# Side-chain replacements in a minibinder against a PilT domain protein

The target is a PilT protein domain protein from Rhodopseudomonas.

Target sequence: MTTFVDTNIIGYLIDPEEEMHDWAKRAVEERRQHGPLVICDIVYSEFSVTMSDVRETNEIVTELALERLPFSDEVLFRAGQAFKAYKRRGGTKTNVLADHLIGAQAEVEGAPLLTNNARDYRSSFPNVTIIAPPPKQATA

Starting binder sequence: MNLEETLALAYIRRIYREIKRESEKNGNSDSPEDLRKFIDKAREYFKKRGLDEDILDEILSIILQ

This is the structural model for those sequences.
Amino acid sequence: MTTFVDTNIIGYLIDPEEEMHDWAKRAVEERRQHGPLVICDIVYSEFSVTMSDVRETNEIVTELALERLPFSDEVLFRAGQAFKAYKRRGGTKTNVLADHLIGAQAEVEGAPLLTNNARDYRSSFPNVTIIAPPPKQATA
Amino acid sequence: MNLEETLALAYIRRIYREIKRESEKNGNSDSPEDLRKFIDKAREYFKKRGLDEDILDEILSIILQ
């Protein structure tokens, strides 16, 4: 079963100083038992912001064994509709958000999305299975 | 290699590249000081994560070959 990965998960994995590093590592270990981890082009572009060049960016993709899936027309259309609904709810951005594309692809493919923040996807994509860290808790 | 070791290799490789990039930017190459900095950083990471020193030797061998 495919699992889609959002940008922040990659950042947690490659930086051991991140608070969520160990959670992301365990989540990825678990999901790899069920199928490939996949990113879209927007996720590639977003995490590349901290990279020096394409070669370095591609090495991270290879090292993490991330697969790539292009956006279909169905995904692109669904993301546009999510943006339209976002504007109707009072959203202030003037263009389709990365989360609209990421969430739309997970929805169209019928696959779970691994993310640090379920809130980003809940309104637009209520039927997407979200794998996210639990709310902060004081228990061991 | 398991995921912990894969992530360690990725992290330490990025440290190595950052040190090499800055050295080349300043007109230096293969400085013993840069190698020492790199090995110190890699060792500190392994201590911090509680990782086996045998894995460190393997990772250094991969990166420095």

All structures and binding outcomes here come from computed predictions, not measurements.

## Trial 1: L to Y at position 35

The starting design is the first reference, meaning the best design so far. Its L35, in helix 2, has no stable contact with the target. Applied to the reference, L to Y is predicted to be binding-neutral. The tyrosine also stays clear of the target, which probably explains the result, and L35 is kept.

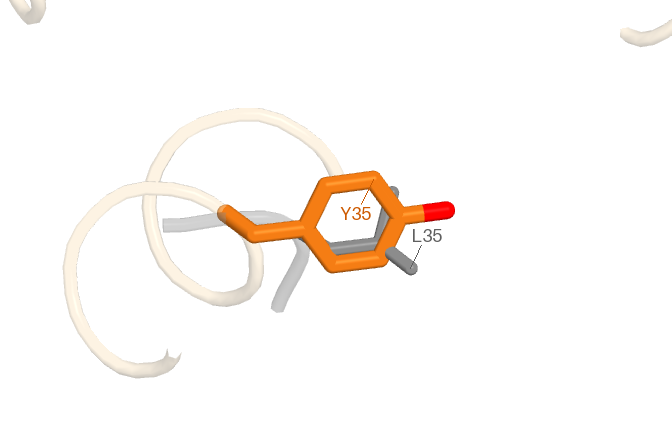
L to Y at position 35, with the old side chain gray and the new one orange; target residues, blue in these close-ups, are too distant to appear. Each close-up shows one of several predicted models, with close polar atoms joined by dashes; only those that persist from model to model count as bonds in the text.

## Trial 2: E to A at position 53

Binder E53, in helix 3, has no regular partner on the target. When E to A is introduced, predicted binding is essentially unchanged. Alanine finds no partner either, so the charge here seems to matter little. The reference stays as it is.

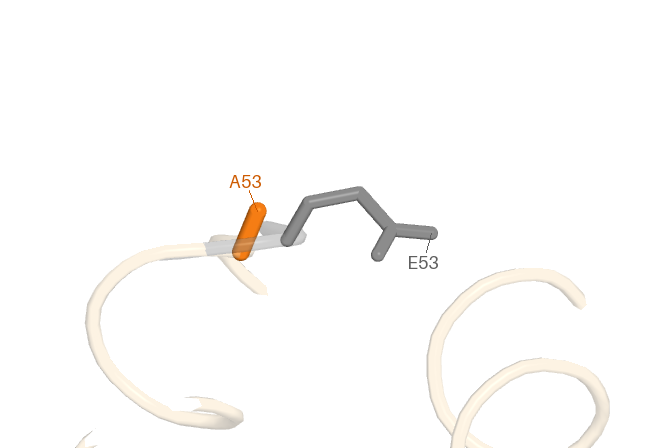
E to A at position 53, with no target residue near enough to draw.

## Trial 3: R to N at position 49

Binder R49, in helix 2, forms a salt bridge with target D22 while lying near the like charge of target K25. For R to N, the model expects binding to fall. The variant cannot be placed reliably on the target, so its contacts are unknown. Asparagine is short and neutral, and losing the bridge plausibly costs more than easing the repulsion gains. R49 stays.

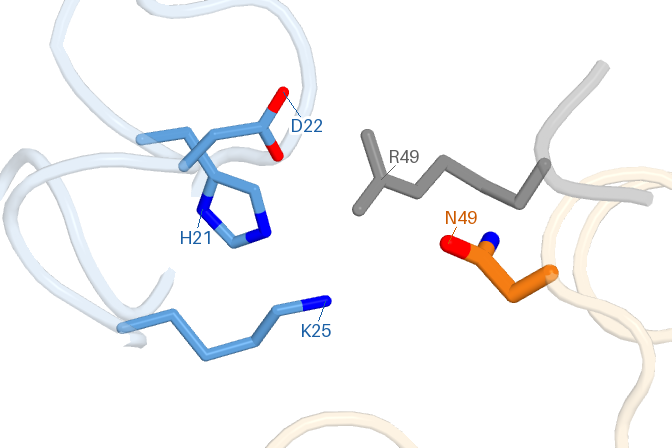
R to N at position 49, beside target H21, D22 and K25.

## Trial 4: E to N at position 4

Binder E4, in helix 1, rests against target K25 and forms a salt bridge with it. Applied to the reference, E to N is predicted to disfavor binding. No dependable bound arrangement emerges. Asparagine removes the charge and shortens the side chain, and either change could loosen the hold on the lysine. E4 is retained.

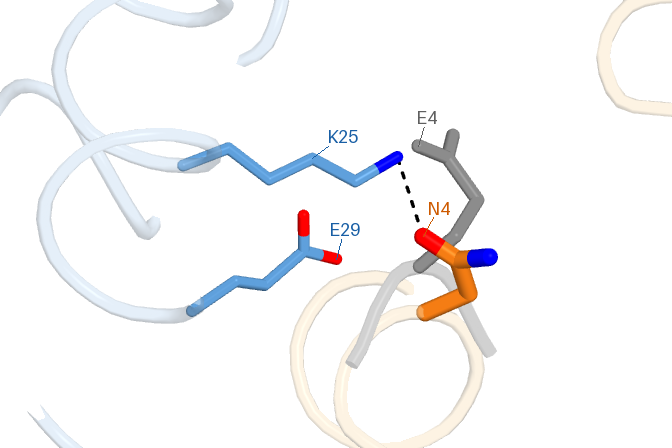
E to N at position 4, with target K25 and E29.

## Trial 5: D to E at position 54

Binder D54, in helix 3, makes no lasting target contact. With D to E in the reference, modelled binding stays about the same. Glutamate keeps the charge and adds a methylene group, apparently to little effect since it still does not reach the target. The replacement is not carried forward.

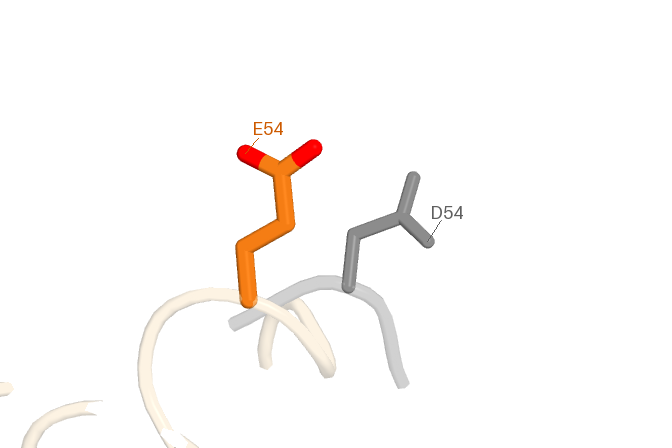
D to E at position 54, with no target residue in range.

## Trial 6: L to E at position 3

Binder L3, in helix 1, nestles against target K25, V28 and E29. For L to E, the model expects weaker binding. The variant's placement is uncertain, but chemistry suggests a reason. Leucine suits valine and the hydrocarbon stems of the charged residues, whereas glutamate would bring a negative charge onto that patch, close to target E29. L3 stays.

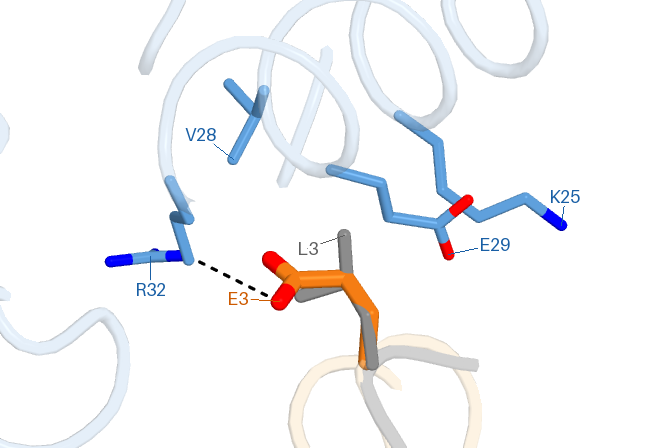
L to E at position 3, among target K25, V28, E29 and R32.

## Trial 7: E to Q at position 4

This trial returns to binder E4 and its packing and salt bridge with target K25. Applied to the reference, E to Q disfavors binding in the prediction. Its new contacts cannot be assigned with confidence. Glutamine is nearly the size of glutamate, so the charge lost in both the N and Q variants is the likeliest common cause. E4 is kept.

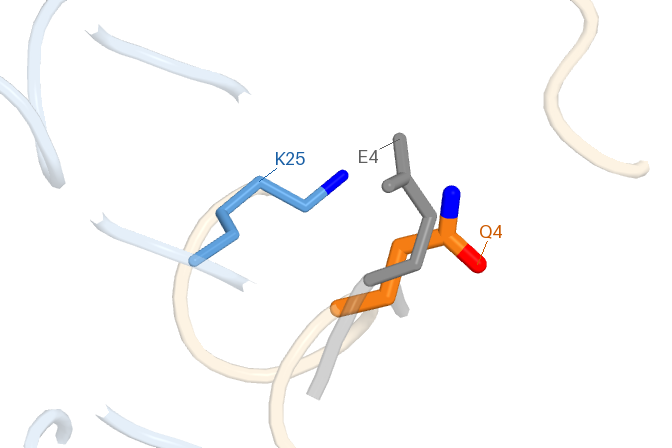
E to Q at position 4, next to target K25.

## Trial 8: R to E at position 43

Binder R43, in helix 2, has no consistent contact with the target. When R to E reverses its charge, predicted binding is left much as it was. That fits a position outside the interface, although the model is unsure how this variant sits on the target. The reference is unchanged.

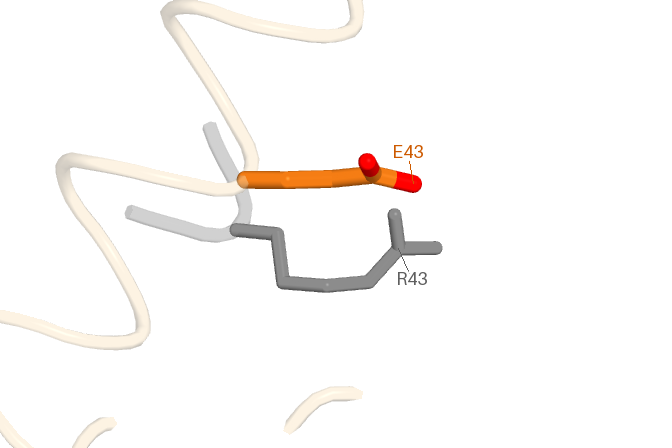
R to E at position 43, with no target residue close enough to show.

## Trial 9: Y to V at position 11

Binder Y11, in helix 1, lies against P16 in a target loop. For Y to V, the model expects binding to drop. It offers no trustworthy geometry for this complex. Aromatic rings pack well against proline, and the small, branched valine probably cannot supply the same surface. Y11 remains.

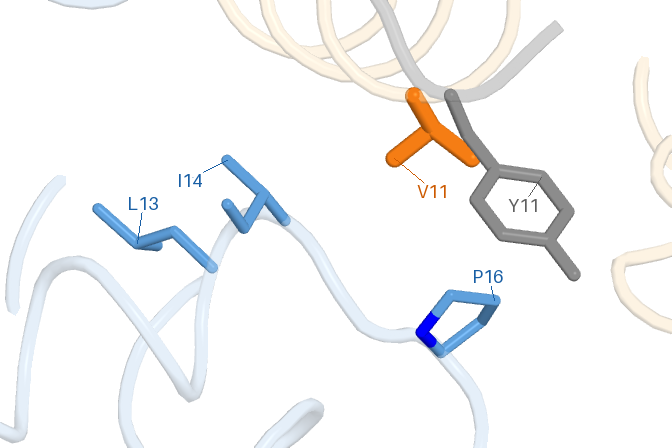
Y to V at position 11, with target L13, I14 and P16.

## Trial 10: L to F at position 9

Binder L9 belongs to helix 1 but has no persistent target contact. Applied to the reference, L to F is predicted to favor binding. Phenylalanine gains no stable contact of its own, so the contacts do not explain the improvement. An effect on how the helix is supported is possible but unproven. The F9 design becomes the reference.

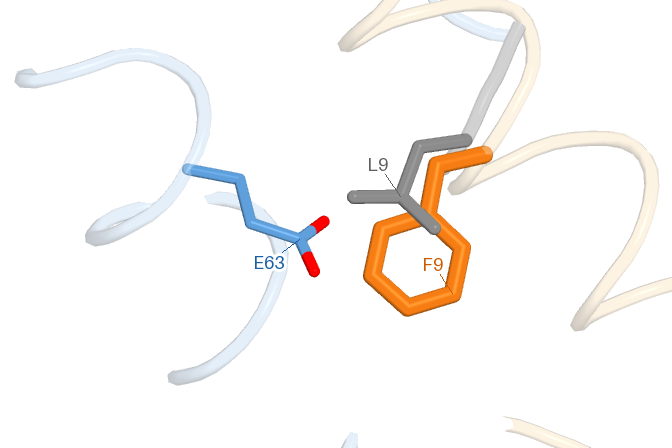
L to F at position 9, near target E63.

## Trial 11: Y to M at position 11

In the new reference, binder Y11 still leans on target P16. When Y to M is introduced, predicted binding is greatly weakened. The bound arrangement is left in doubt. Methionine is hydrophobic and longer than valine, yet neither substitutes for tyrosine, suggesting that the flat ring matters more than greasiness alone. Y11 is kept.

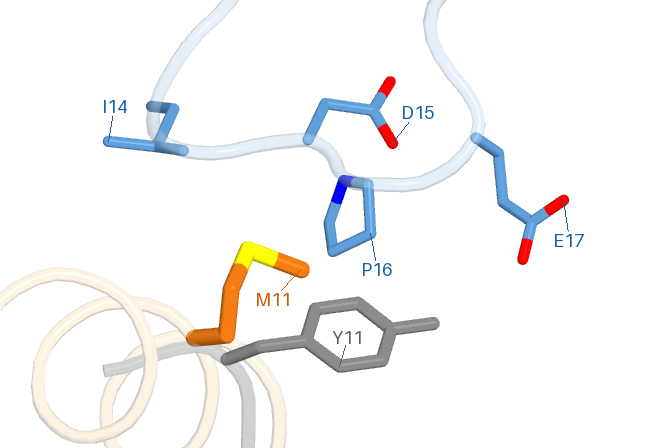
Y to M at position 11, alongside target I14, D15, P16 and E17.

## Trial 12: R to E at position 43, with F9 present

Binder R43 still lacks a steady target partner in the reference carrying F9. For R to E, the model expects binding to hold. Glutamate makes no stable contact either, and the similar outcome in both backgrounds suggests that this charge matters little to the interface. The replacement is not adopted.

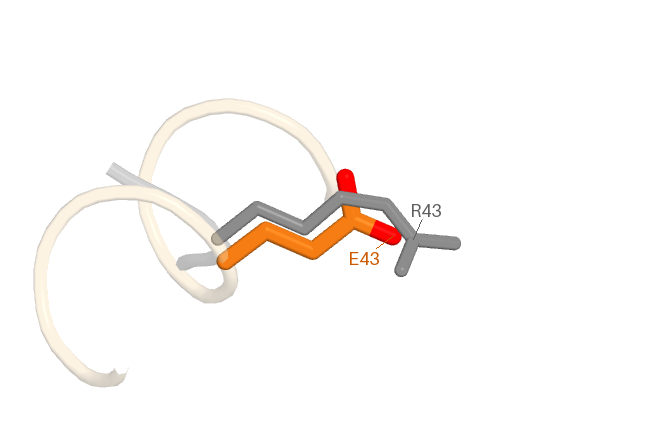
R to E at position 43, with the target too far away to be drawn.

## Trial 13: R to I at position 14

Binder R14, in helix 1, makes a hydrogen bond to the backbone of target I14. Applied to the reference, R to I is predicted to disfavor binding strongly. The model cannot settle on a placement for the variant. Isoleucine's side chain is shorter and cannot donate a hydrogen bond, so loss of the backbone anchor is a likely cause. R14 stays.

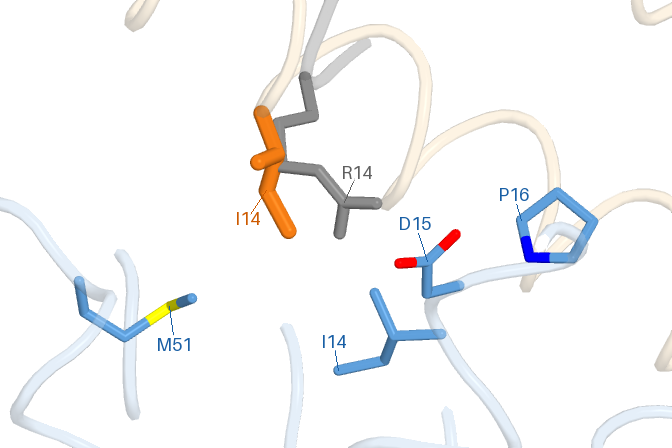
R to I at binder position 14, with target I14, D15, P16 and M51.

## Trial 14: R to K at position 49

Binder R49 continues to pair with target D22, close to target K25. With R to K in the reference, modelled binding is much weaker. No reliable contacts can be read for the lysine. Since both asparagine and lysine fall short, positive charge alone appears insufficient. Arginine's longer reach and broad guanidinium group may be needed to engage the aspartate, and R49 is retained.

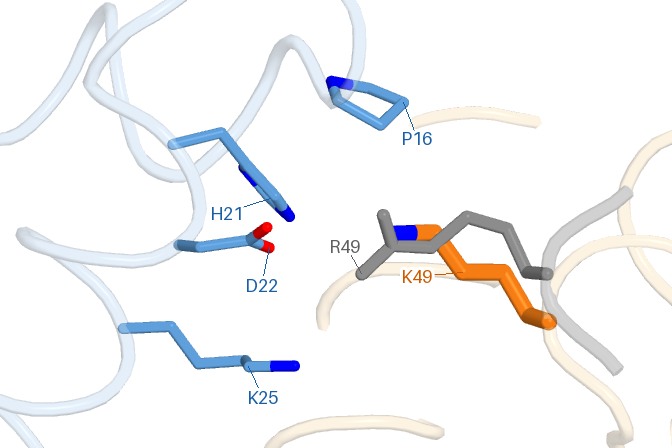
R to K at position 49, with target P16, H21, D22 and K25.

## Trial 15: A to I at position 10

Binder A10, in helix 1, only grazes target I60 and E63. For A to I, the model expects binding to rise substantially. Isoleucine packs against target I14, I60, E63 and L64, probably filling a largely hydrophobic hollow that alanine leaves open.

Elsewhere, binder R17 loses its packing and salt bridge with target E56, along with its closeness to the like-charged target R55. The predicted gain is the net result of these shifts. This design, carrying F9 and I10, becomes the reference.

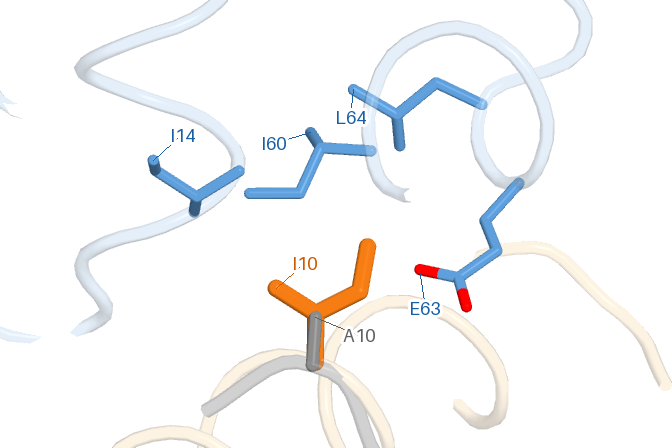
A to I at position 10, among target I14, I60, E63 and L64.

## Trial 16: L to M at position 64

The binder's own L64, in helix 3, has no stable target contact. Applied to the reference, L to M is computed to be binding-neutral. Methionine likewise stays off the interface. A salt bridge appears elsewhere, between binder R14 and target E56, but brings no clear predicted benefit, and the reference stands.

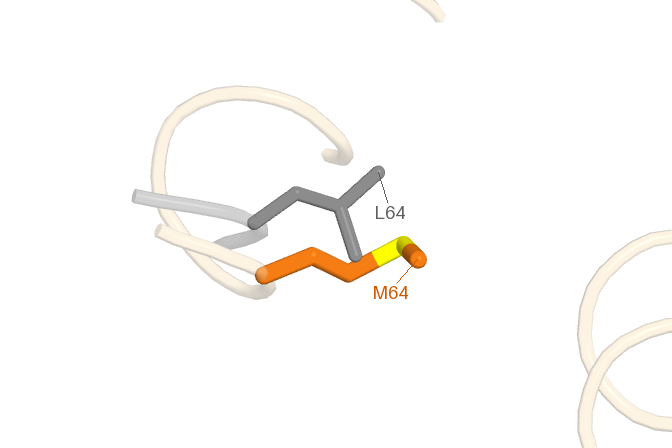
L to M at binder position 64, with no target residue nearby.

## Trial 17: F to N at position 9

In the reference, binder F9 just brushes target E63. When F to N is introduced, predicted binding is sharply weakened. Asparagine has no steady target contact, but losing so light a touch hardly explains so large an effect. A small polar residue with a low preference for helices may instead unsettle helix 1 beside binder I10. F9 is kept.

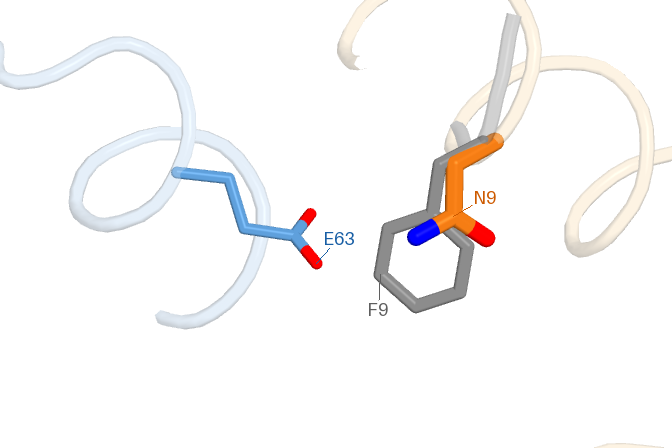
F to N at position 9, near target E63.

## The resulting design

The best design combines L to F at position 9 with A to I at position 10. It is predicted to bind far better than the starting design, and its interface is modelled with confidence.

Final binder sequence: MNLEETLAFIYIRRIYREIKRESEKNGNSDSPEDLRKFIDKAREYFKKRGLDEDILDEILSIILQ

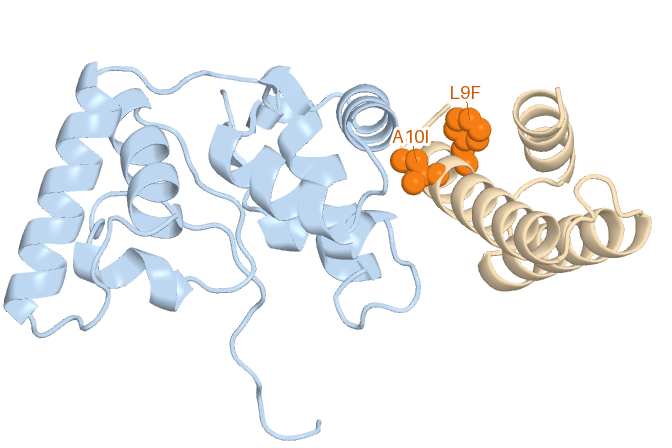
The whole final complex, with the target pale blue, the binder pale orange and the side chains that differ from the start as orange spheres.

## What this target wants from a binder

The predictions favor an interface carried mainly by binder helix 1, with hydrophobic side chains along its contact face. Position 10 does much better with isoleucine than alanine, reaching target I14, I60, E63 and L64. Binder L3 suits the patch around target V28, and position 11 appears to need an aromatic ring against target P16. Position 9 favors phenylalanine over leucine or asparagine, for reasons that direct contacts leave unclear.

Around this packing, the predictions favor specific polar partners: glutamate at binder position 4 for target K25, arginine at 14 for the backbone of target I14, and arginine at 49, in helix 2, for target D22.

Other modelled contacts are untested by replacement. Binder T6 meets target E63, binder L7 meets target L13 and K25, and binder Y45 also lies against target P16. Binder R13 forms salt bridges with target E59 and E63, and binder R17 with target E59.

The changes to avoid, according to the predictions, are a negative charge at position 3, a neutral amide at 4, a small polar residue at 9, loss of the ring at 11, and loss of arginine at 14 or 49, where even lysine at 49 falls short. The replacements tried away from the interface, at binder positions 35, 43, 53, 54 and 64, leave predicted binding about the same.